Designing a nanobody against a DUF1801 domain protein

A tyrosine sits in a loop of our target, a DUF1801 domain-containing protein from Actinomycetes, where the starting nanobody's CDR2 and CDR3 both reach it. Every structure and binding effect here is computed, not measured, and may be mistaken.

Target sequence: MAPQFATIDDYIASYPDDVQSILEEVRRTIRSAVPAPGETISYAMPTITLDGKPLVYFAAWKQHIGLYPIPRADEATERDLAPYRSTKDTVKLPFDKPIPYDLVKRLAELLVTKRAENAD

Starting nanobody: QVQLVESGGGLVQAGGSLRLSCAASGSTISDYAIGWYRQAPGKQRDFLAVILPFGETRYADSVKGRFTISRDNAKNTAYLQMNSLKVEDTAVYYCAALDLGLRGSEYWGQGTQVTVSS

Folding the sequences together gives this model.
């Protein structure tokens, strides 16, 4: 396979410096919430893995960072997510607003919890 | 389970155009990421294009500007419009669907041959 990007480093390096900084901090934030995280590129998107399986995709688009999948969270978290929800399982973080890294971390933690619940 | 069937391949002259279709059955794919890939004999599968449920797209550099991915959710079908075809585009073309939900299920079609003659 001849992927467009071999690694998340290569993906990030293809963007302007300000977008690179955002992508690195999103990457770092997600990794901080995931035990023993792995990395790959899947469907041309940076992907953080848990136990070798994709956990969350993040990608830069023209005007935002996309995060997938972001399932329904508790009510308090959904209130915080409301400005960023796009469809039921997707979140868009616009570049023209401060990136809510604390919320990104909470979302990554949610995904780890959901993975554990589904492993039973 | 989702079944994917590619169609629209065939023989075309260099400089010509083809539109590939990826028809899905078994389940709706409106919430799936759809990708197109190709494989020439003796080579690994190459990424070409992806479209997300919102319509965000990304293309491999080798096809950017010539290929366009799209989807029609009412027909449960995705498309790859291929313009300005080159002999180097000769390959078997595959579509894939990835459930971006927690299950992460992935489905592949069986492929359709595209042959570009000089």
């Amino acid at each position: 396979m001849a992927p467009q990007f071999a690694t998340i480093d290569d993906y990030i390096a293809s963007y302007p410096d300000d977008v690179q900084s955002i992508l690195e901090e999103v990457r770092r934030t997600i990794r901080s919430a995931v035990p023993a995280p792995g990395e790959t590129i899947s469907y041309a998107m940076p992907t953080i893995t848990l136990d070798g399986k994709p956990l969350v995709y993040f990608a830069a688009w023209k005007q935002h960072i996309g995060l997938y999948p972001i399932p329904r969270a508790d009510e308090a978290t959904e209130r915080d997510l409301a400005p960023y929800r796009s469809t039921k399982d997707t979140v868009k973080l616009p570049f023209d607003k401060p990136i809510p890294y604390d919320l990104v971390k909470r979302l990554a933690e949610l995904l780890v919890t959901k993975r554990a619940e589904n492993a039973d | 389970q989702v079944q994917l069937v590619e169609s629209g391949g065939g023989l075309v002259q260099a400089g010509g155009s083809l539109r590939l279709s990826c028809a899905a059955s078994g389940s709706t794919i409106s919430d799936y990421a759809i990708g197109w890939y190709r494989q020439a004999p003796g080579k690994q599968r190459d990424f070409l294009a992806v479209i997300l449920p919102f319509g965000e797209t990304r293309y491999a550099d080798s096809v950017k500007g010539r290929f366009t991915i799209s989807r029609d959710n009412a027909k449960n079908t995705a498309y790859l419009q291929m313009n300005s075809l080159k002999v180097e585009d000769t390959a078997v073309y595959y579509c894939a669907a990835l459930d971006l939900g927690l299950r992460g299920s992935e489905y592949w079609g069986q492929g359709t041959q595209v042959t570009v003659s000089s």

That tyrosine is the target's Y43. Numbering runs sequentially along each chain rather than by an antibody scheme. All mutations are in the binder, and each mutant is built from and compared with the best design so far.

Would D to G at position 31, L to R at 102 and E to M at 106 be a step backward? Yes, predicted binding worsens greatly. In CDR3, L102 rests against the target's P71 and K114, and E106 hydrogen-bonds to its Y43. Losing these may matter, but the mutant has no reliable pose to inspect.

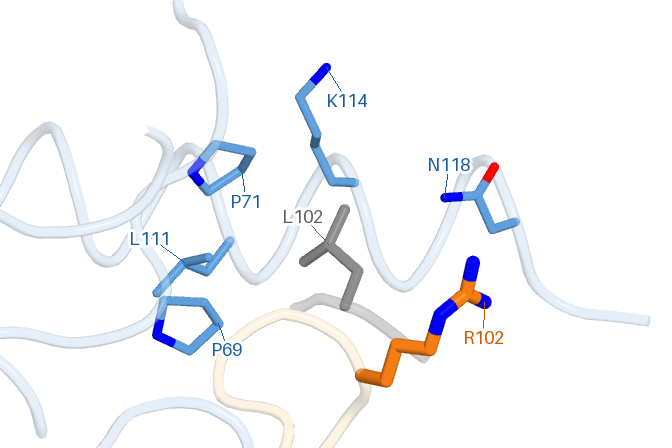
L to R at 102 near target P71 and K114, with the old side chain gray, the new one orange and target residues blue. The close-ups each come from a single predicted structure, whose polar contacts are dashed; the text counts only contacts that most of the models share.

How do A to G at position 33, A to S at 96 and L to V at 100 alter the interaction? The modelled interaction is diminished. Both alanines only graze the target's Y43, while L100 lies against its Y68. Valine may be too short, though the uncertain pose cannot confirm that.

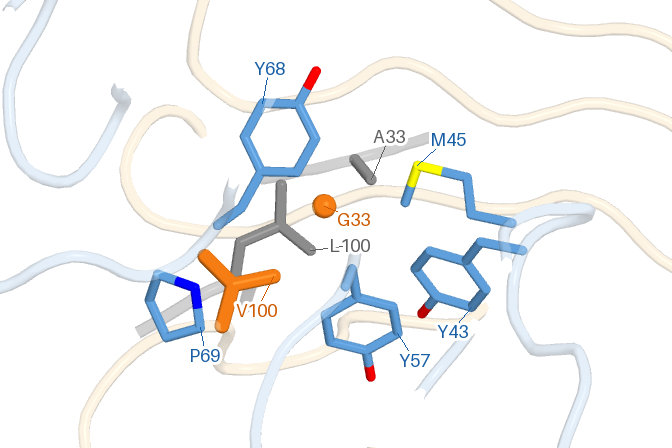
L to V at 100 and A to G at 33, with target Y43, Y57 and Y68.

Is binding gained or reduced with A to L at position 33, R to E at 58 and L to R at 102? Reduced, by prediction. In CDR2, R58 hydrogen-bonds to the target's Y15 and A60 backbone, and glutamate reverses its charge. Again, no trustworthy pose shows which mutation matters.

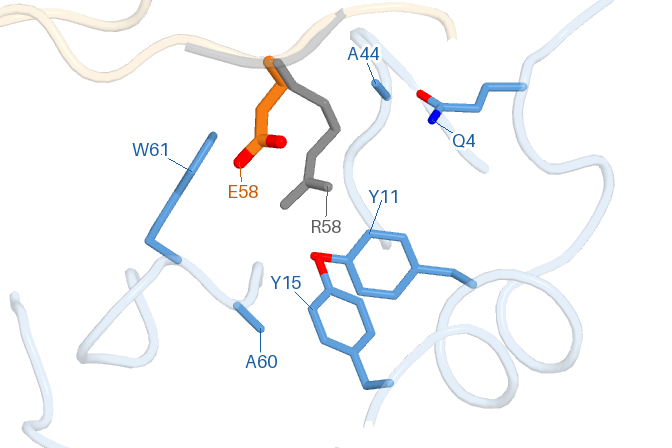
R to E at 58, laid onto the earlier pose, with target Y15, A44 and A60.

Are G to P at position 35 and L to G at 98 expected to increase affinity? Yes, a large increase is expected, and both are carried forward. Glycine gives up leucine's packing on the target's Y43 and Y57, but the binder's P35, A33 and L100 now settle against Y43, and its D31 forms a salt bridge with the target's K88. Together the mutations may seat the tyrosine better.

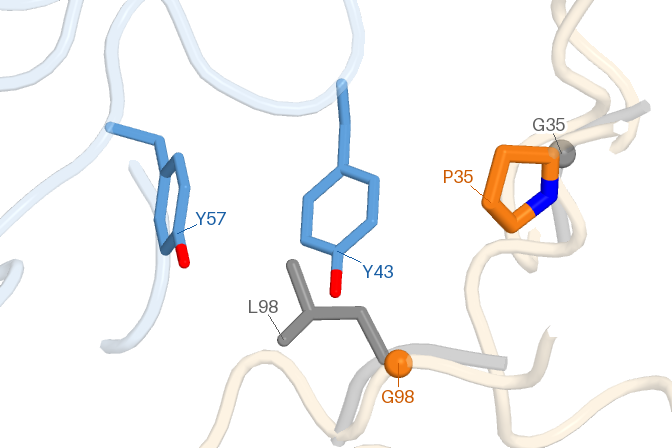
L to G at 98 and G to P at 35, with target Y43 and Y57.

Do E to S at position 56 and R to E at 58 help or harm? They harm predicted binding badly. The binder adopts another pose: position 56 moves from the target's W61 to T90, and position 58 trades hydrogen bonds with Y15 and A60 for others with W61, H64 and Y68. New bonds need not mean a better interface.

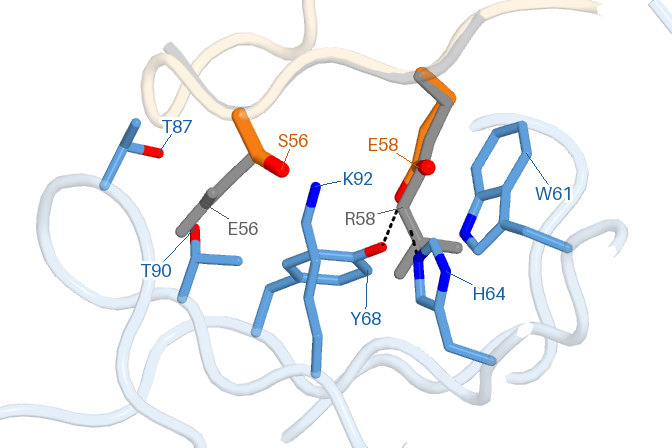
R to E at 58 and E to S at 56, with the old binder laid onto the mutant's pose, near target W61, H64 and T90.

Would V to P at position 50 set the binder back? Yes, far back in the prediction. Valine presses against the target's Y43, whereas proline hardly reaches it, and the binder's R58 loses its hold on the target's A44, A60 and W61. Proline's constrained backbone may distort CDR2.

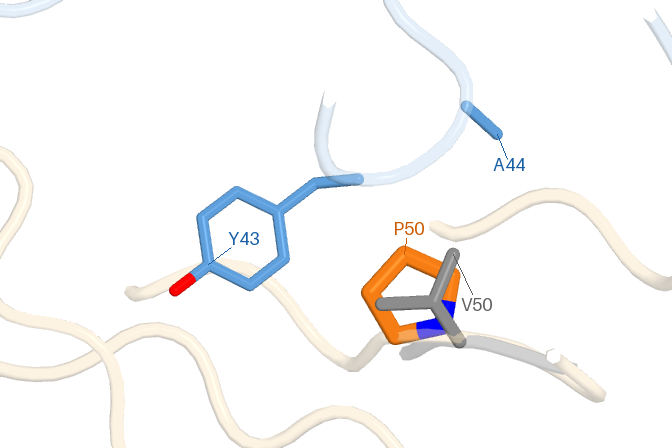
V to P at 50, with target Y43 and A44.

What do D to W at position 31, T to M at 57 and L to Y at 102 do to the interaction? They are predicted to weaken it. Tryptophan forfeits the salt bridge to the target's K88, methionine still only brushes W61, and tyrosine shifts from P71 and K114 to R115 and N118. The added bulk seems to buy little.

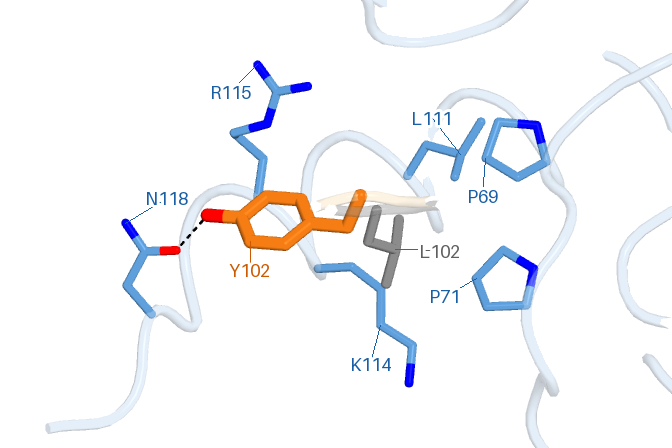
L to Y at 102, with target P71, K114, R115 and N118.

Does binding rise or fall with F to D at position 54, Y to I at 59 and G to Q at 98? Predicted binding rises, and all three are kept. Aspartate preserves packing on the target's Y68 and T90, hydrogen-bonds to Y68 and reaches the positively charged K92. Glutamine packs against and hydrogen-bonds to Y43, while position 59 loses a backbone bond to Q4. The new polar contacts plausibly outweigh that loss, though no mutation is tested alone.

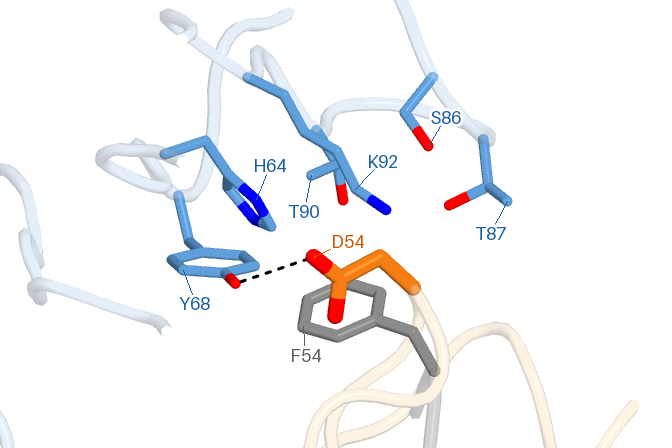
F to D at 54, with target Y68, T90 and K92.

Should we expect higher affinity from D to E at position 31, D to Y at 54 and R to V at 58? No, a large decrease is expected. Neither acid at 31 makes lasting contact here. Tyrosine lets go of the target's Y68 and K92, and valine keeps packing on A44 and W61 but offers no side-chain hydrogen bonds. Polar contacts are thus lost at both CDR2 positions.

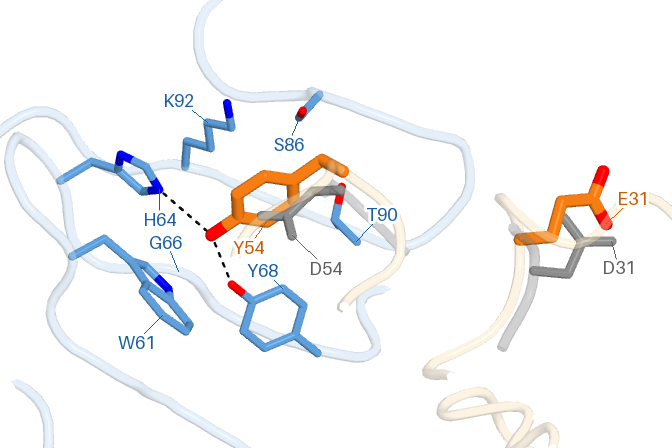
D to Y at 54 and D to E at 31, with target Y68, T90 and K92.

Are L to M at position 52 and D to T at 54 helpful or harmful? Harmful, the prediction says. Methionine keeps leucine's contacts with the target's M45, W61 and Y68, but threonine loses the hydrogen bond to Y68. That loss is a likely cost, despite a salt bridge gained between binder E56 and target K92.

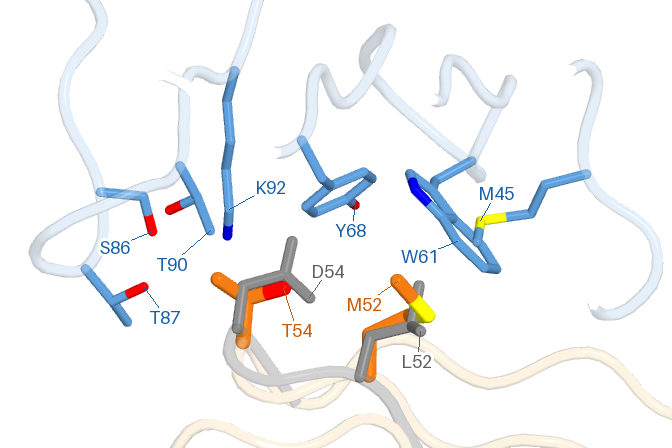
D to T at 54 and L to M at 52, with target M45, W61 and Y68.

Are L to F at position 52 and E to Y at 56 a step backward? Yes, modelled binding worsens sharply. Both original side chains lie against the target's W61. Larger rings may crowd it, but without a dependable pose this remains a guess.

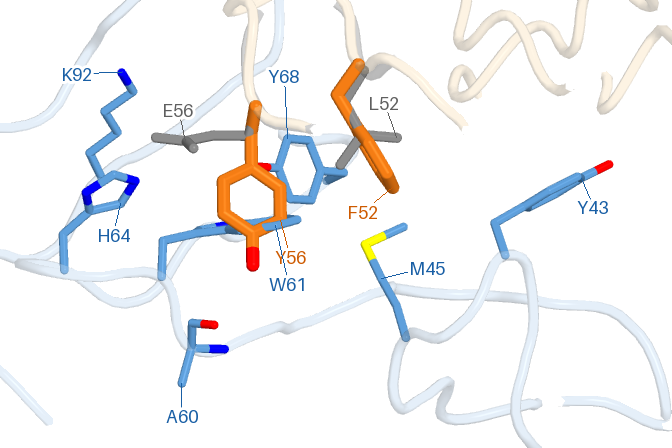
L to F at 52 and E to Y at 56, laid onto the earlier pose, with target M45, W61 and H64.

How does the interaction respond to P to G at position 35, E to S at 56 and R to E at 58? It is greatly diminished in the prediction. This removes the proline lying against the target's Y43 and repeats an earlier pair of mutations beside its W61. No clear pose emerges to separate their effects.

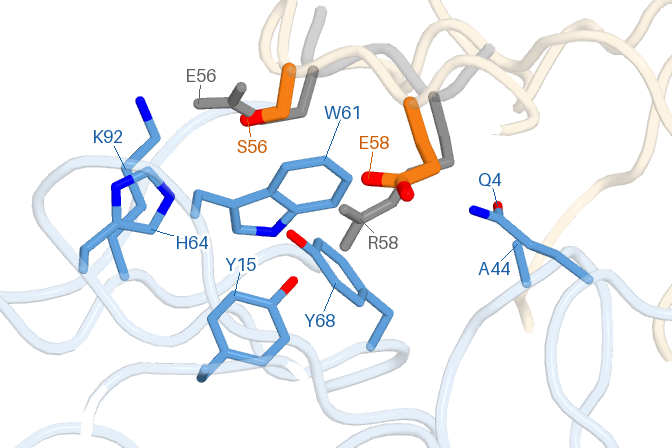
R to E at 58 and E to S at 56, with target Y15, A44 and W61.

Is binding gained or reduced with R to N at position 58? A gain is predicted, and asparagine stays. Arginine's hydrogen bonds to the target's Y11, Y15 and A60 give way to one with the Y43 backbone, while packing on A44 and W61 persists. This lone mutation suggests that a short, neutral amide fits here better than a long, charged chain.

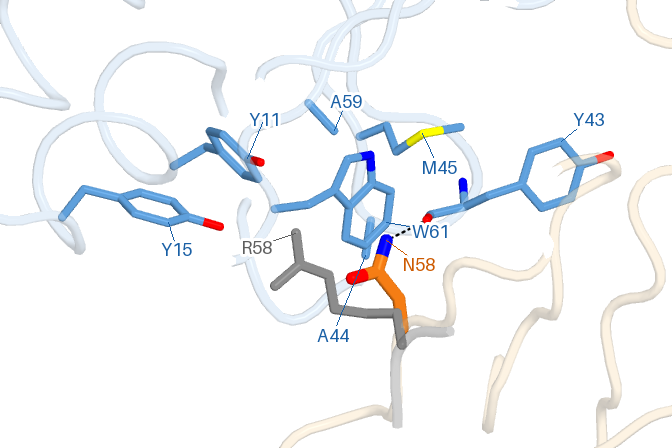
R to N at 58, with target Y43, A44 and W61.

Is affinity expected to increase with P to F at position 35, E to D at 56 and L to F at 102? No, it is expected to drop steeply. F102 spreads over the target's P69, P71 and L111, and D56 retains a hydrogen bond to its H64. But although F35 touches the target's Y43, the binder's F47 and V50 lose that tyrosine, and its L52 loses the target's M45. The ring at 35 may be prying the surfaces apart.

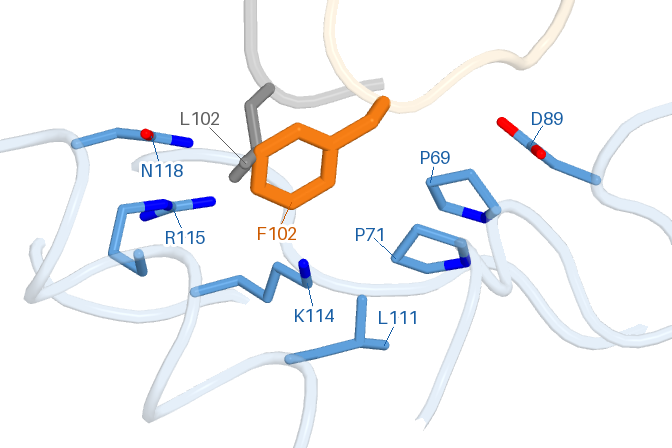
L to F at 102, with target P69, P71, L111 and K114.

Do L to Y at position 52 and L to V at 100 help or harm? They do great harm to computed binding. Tyrosine adds a hydrogen bond to the target's Y43 backbone, but both positions lose Y68, and the binder's P35, F47 and V50 all come away from Y43. The bond apparently cannot repay that packing.

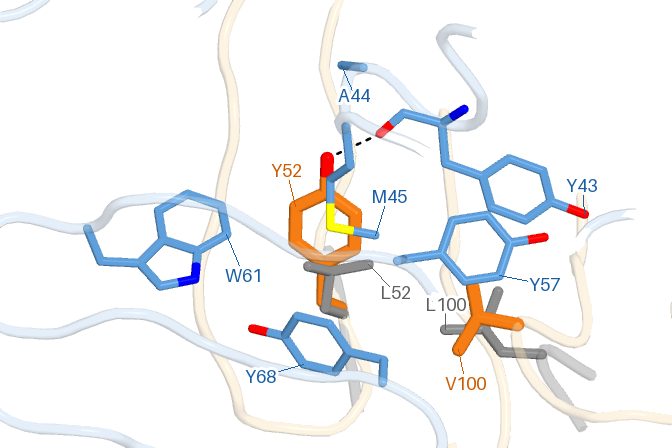
L to Y at 52 and L to V at 100, with target Y43, W61 and Y68.

Would G to M at position 101, R to P at 103 and S to P at 105 be a step backward? No, a predicted step forward, and all are kept. Where glycine scarcely meets the target's P69, methionine covers its nonpolar P69, P71 and L111, although binder L102 loses target K114. The prolines, like the residues they replace, make little contact but may stiffen CDR3, so credit cannot be divided.

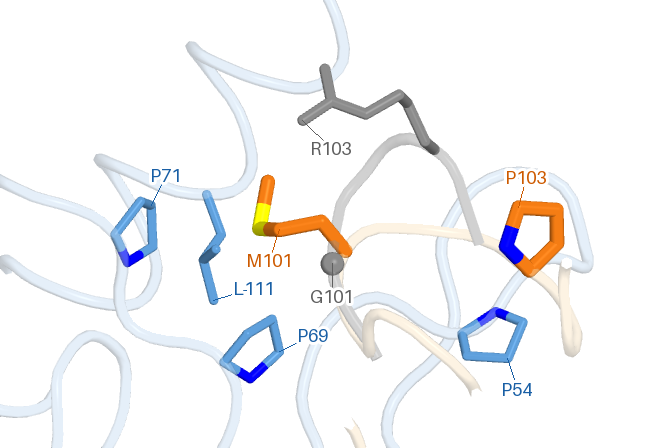
G to M at 101 and R to P at 103, with target P54, P69, P71 and L111.

This mutant is the best overall, with a confidently modelled interface and far better predicted binding than the start.

Final nanobody: QVQLVESGGGLVQAGGSLRLSCAASGSTISDYAIPWYRQAPGKQRDFLAVILPDGETNIADSVKGRFTISRDNAKNTAYLQMNSLKVEDTAVYYCAAQDLMLPGPEYWGQGTQVTVSS

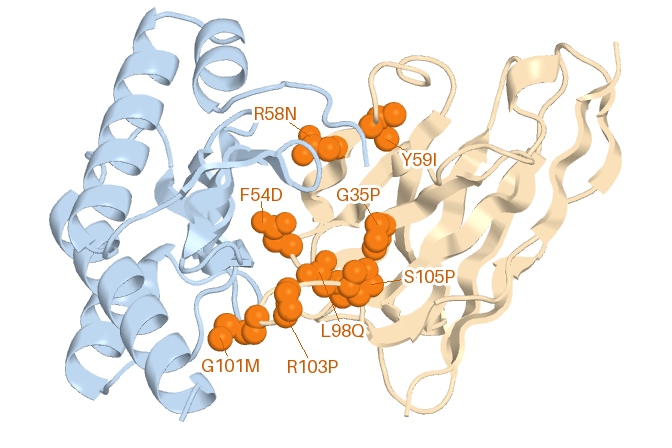
The whole final complex, with the target pale blue, the binder pale orange and side chains that differ from the start as orange spheres.

So what does this target want? The predictions favor enclosing its Y43 with the binder's nonpolar P35, F47, V50 and L100, while amides at 58 and 98 hydrogen-bond to that tyrosine. They favor leucine at 52 against the target's M45, W61 and Y68, glutamate at 56 beside W61, aspartate at 54 bonding to Y68, and a flexible nonpolar chain at 101 over P69, P71 and L111. They disfavor proline at 50 and, with less certainty because these mutations come in groups, aromatic rings at 35 or 52, glutamate at 58 and valine at 100. Above all, they favor new contacts that leave the packing around the target's Y43 intact.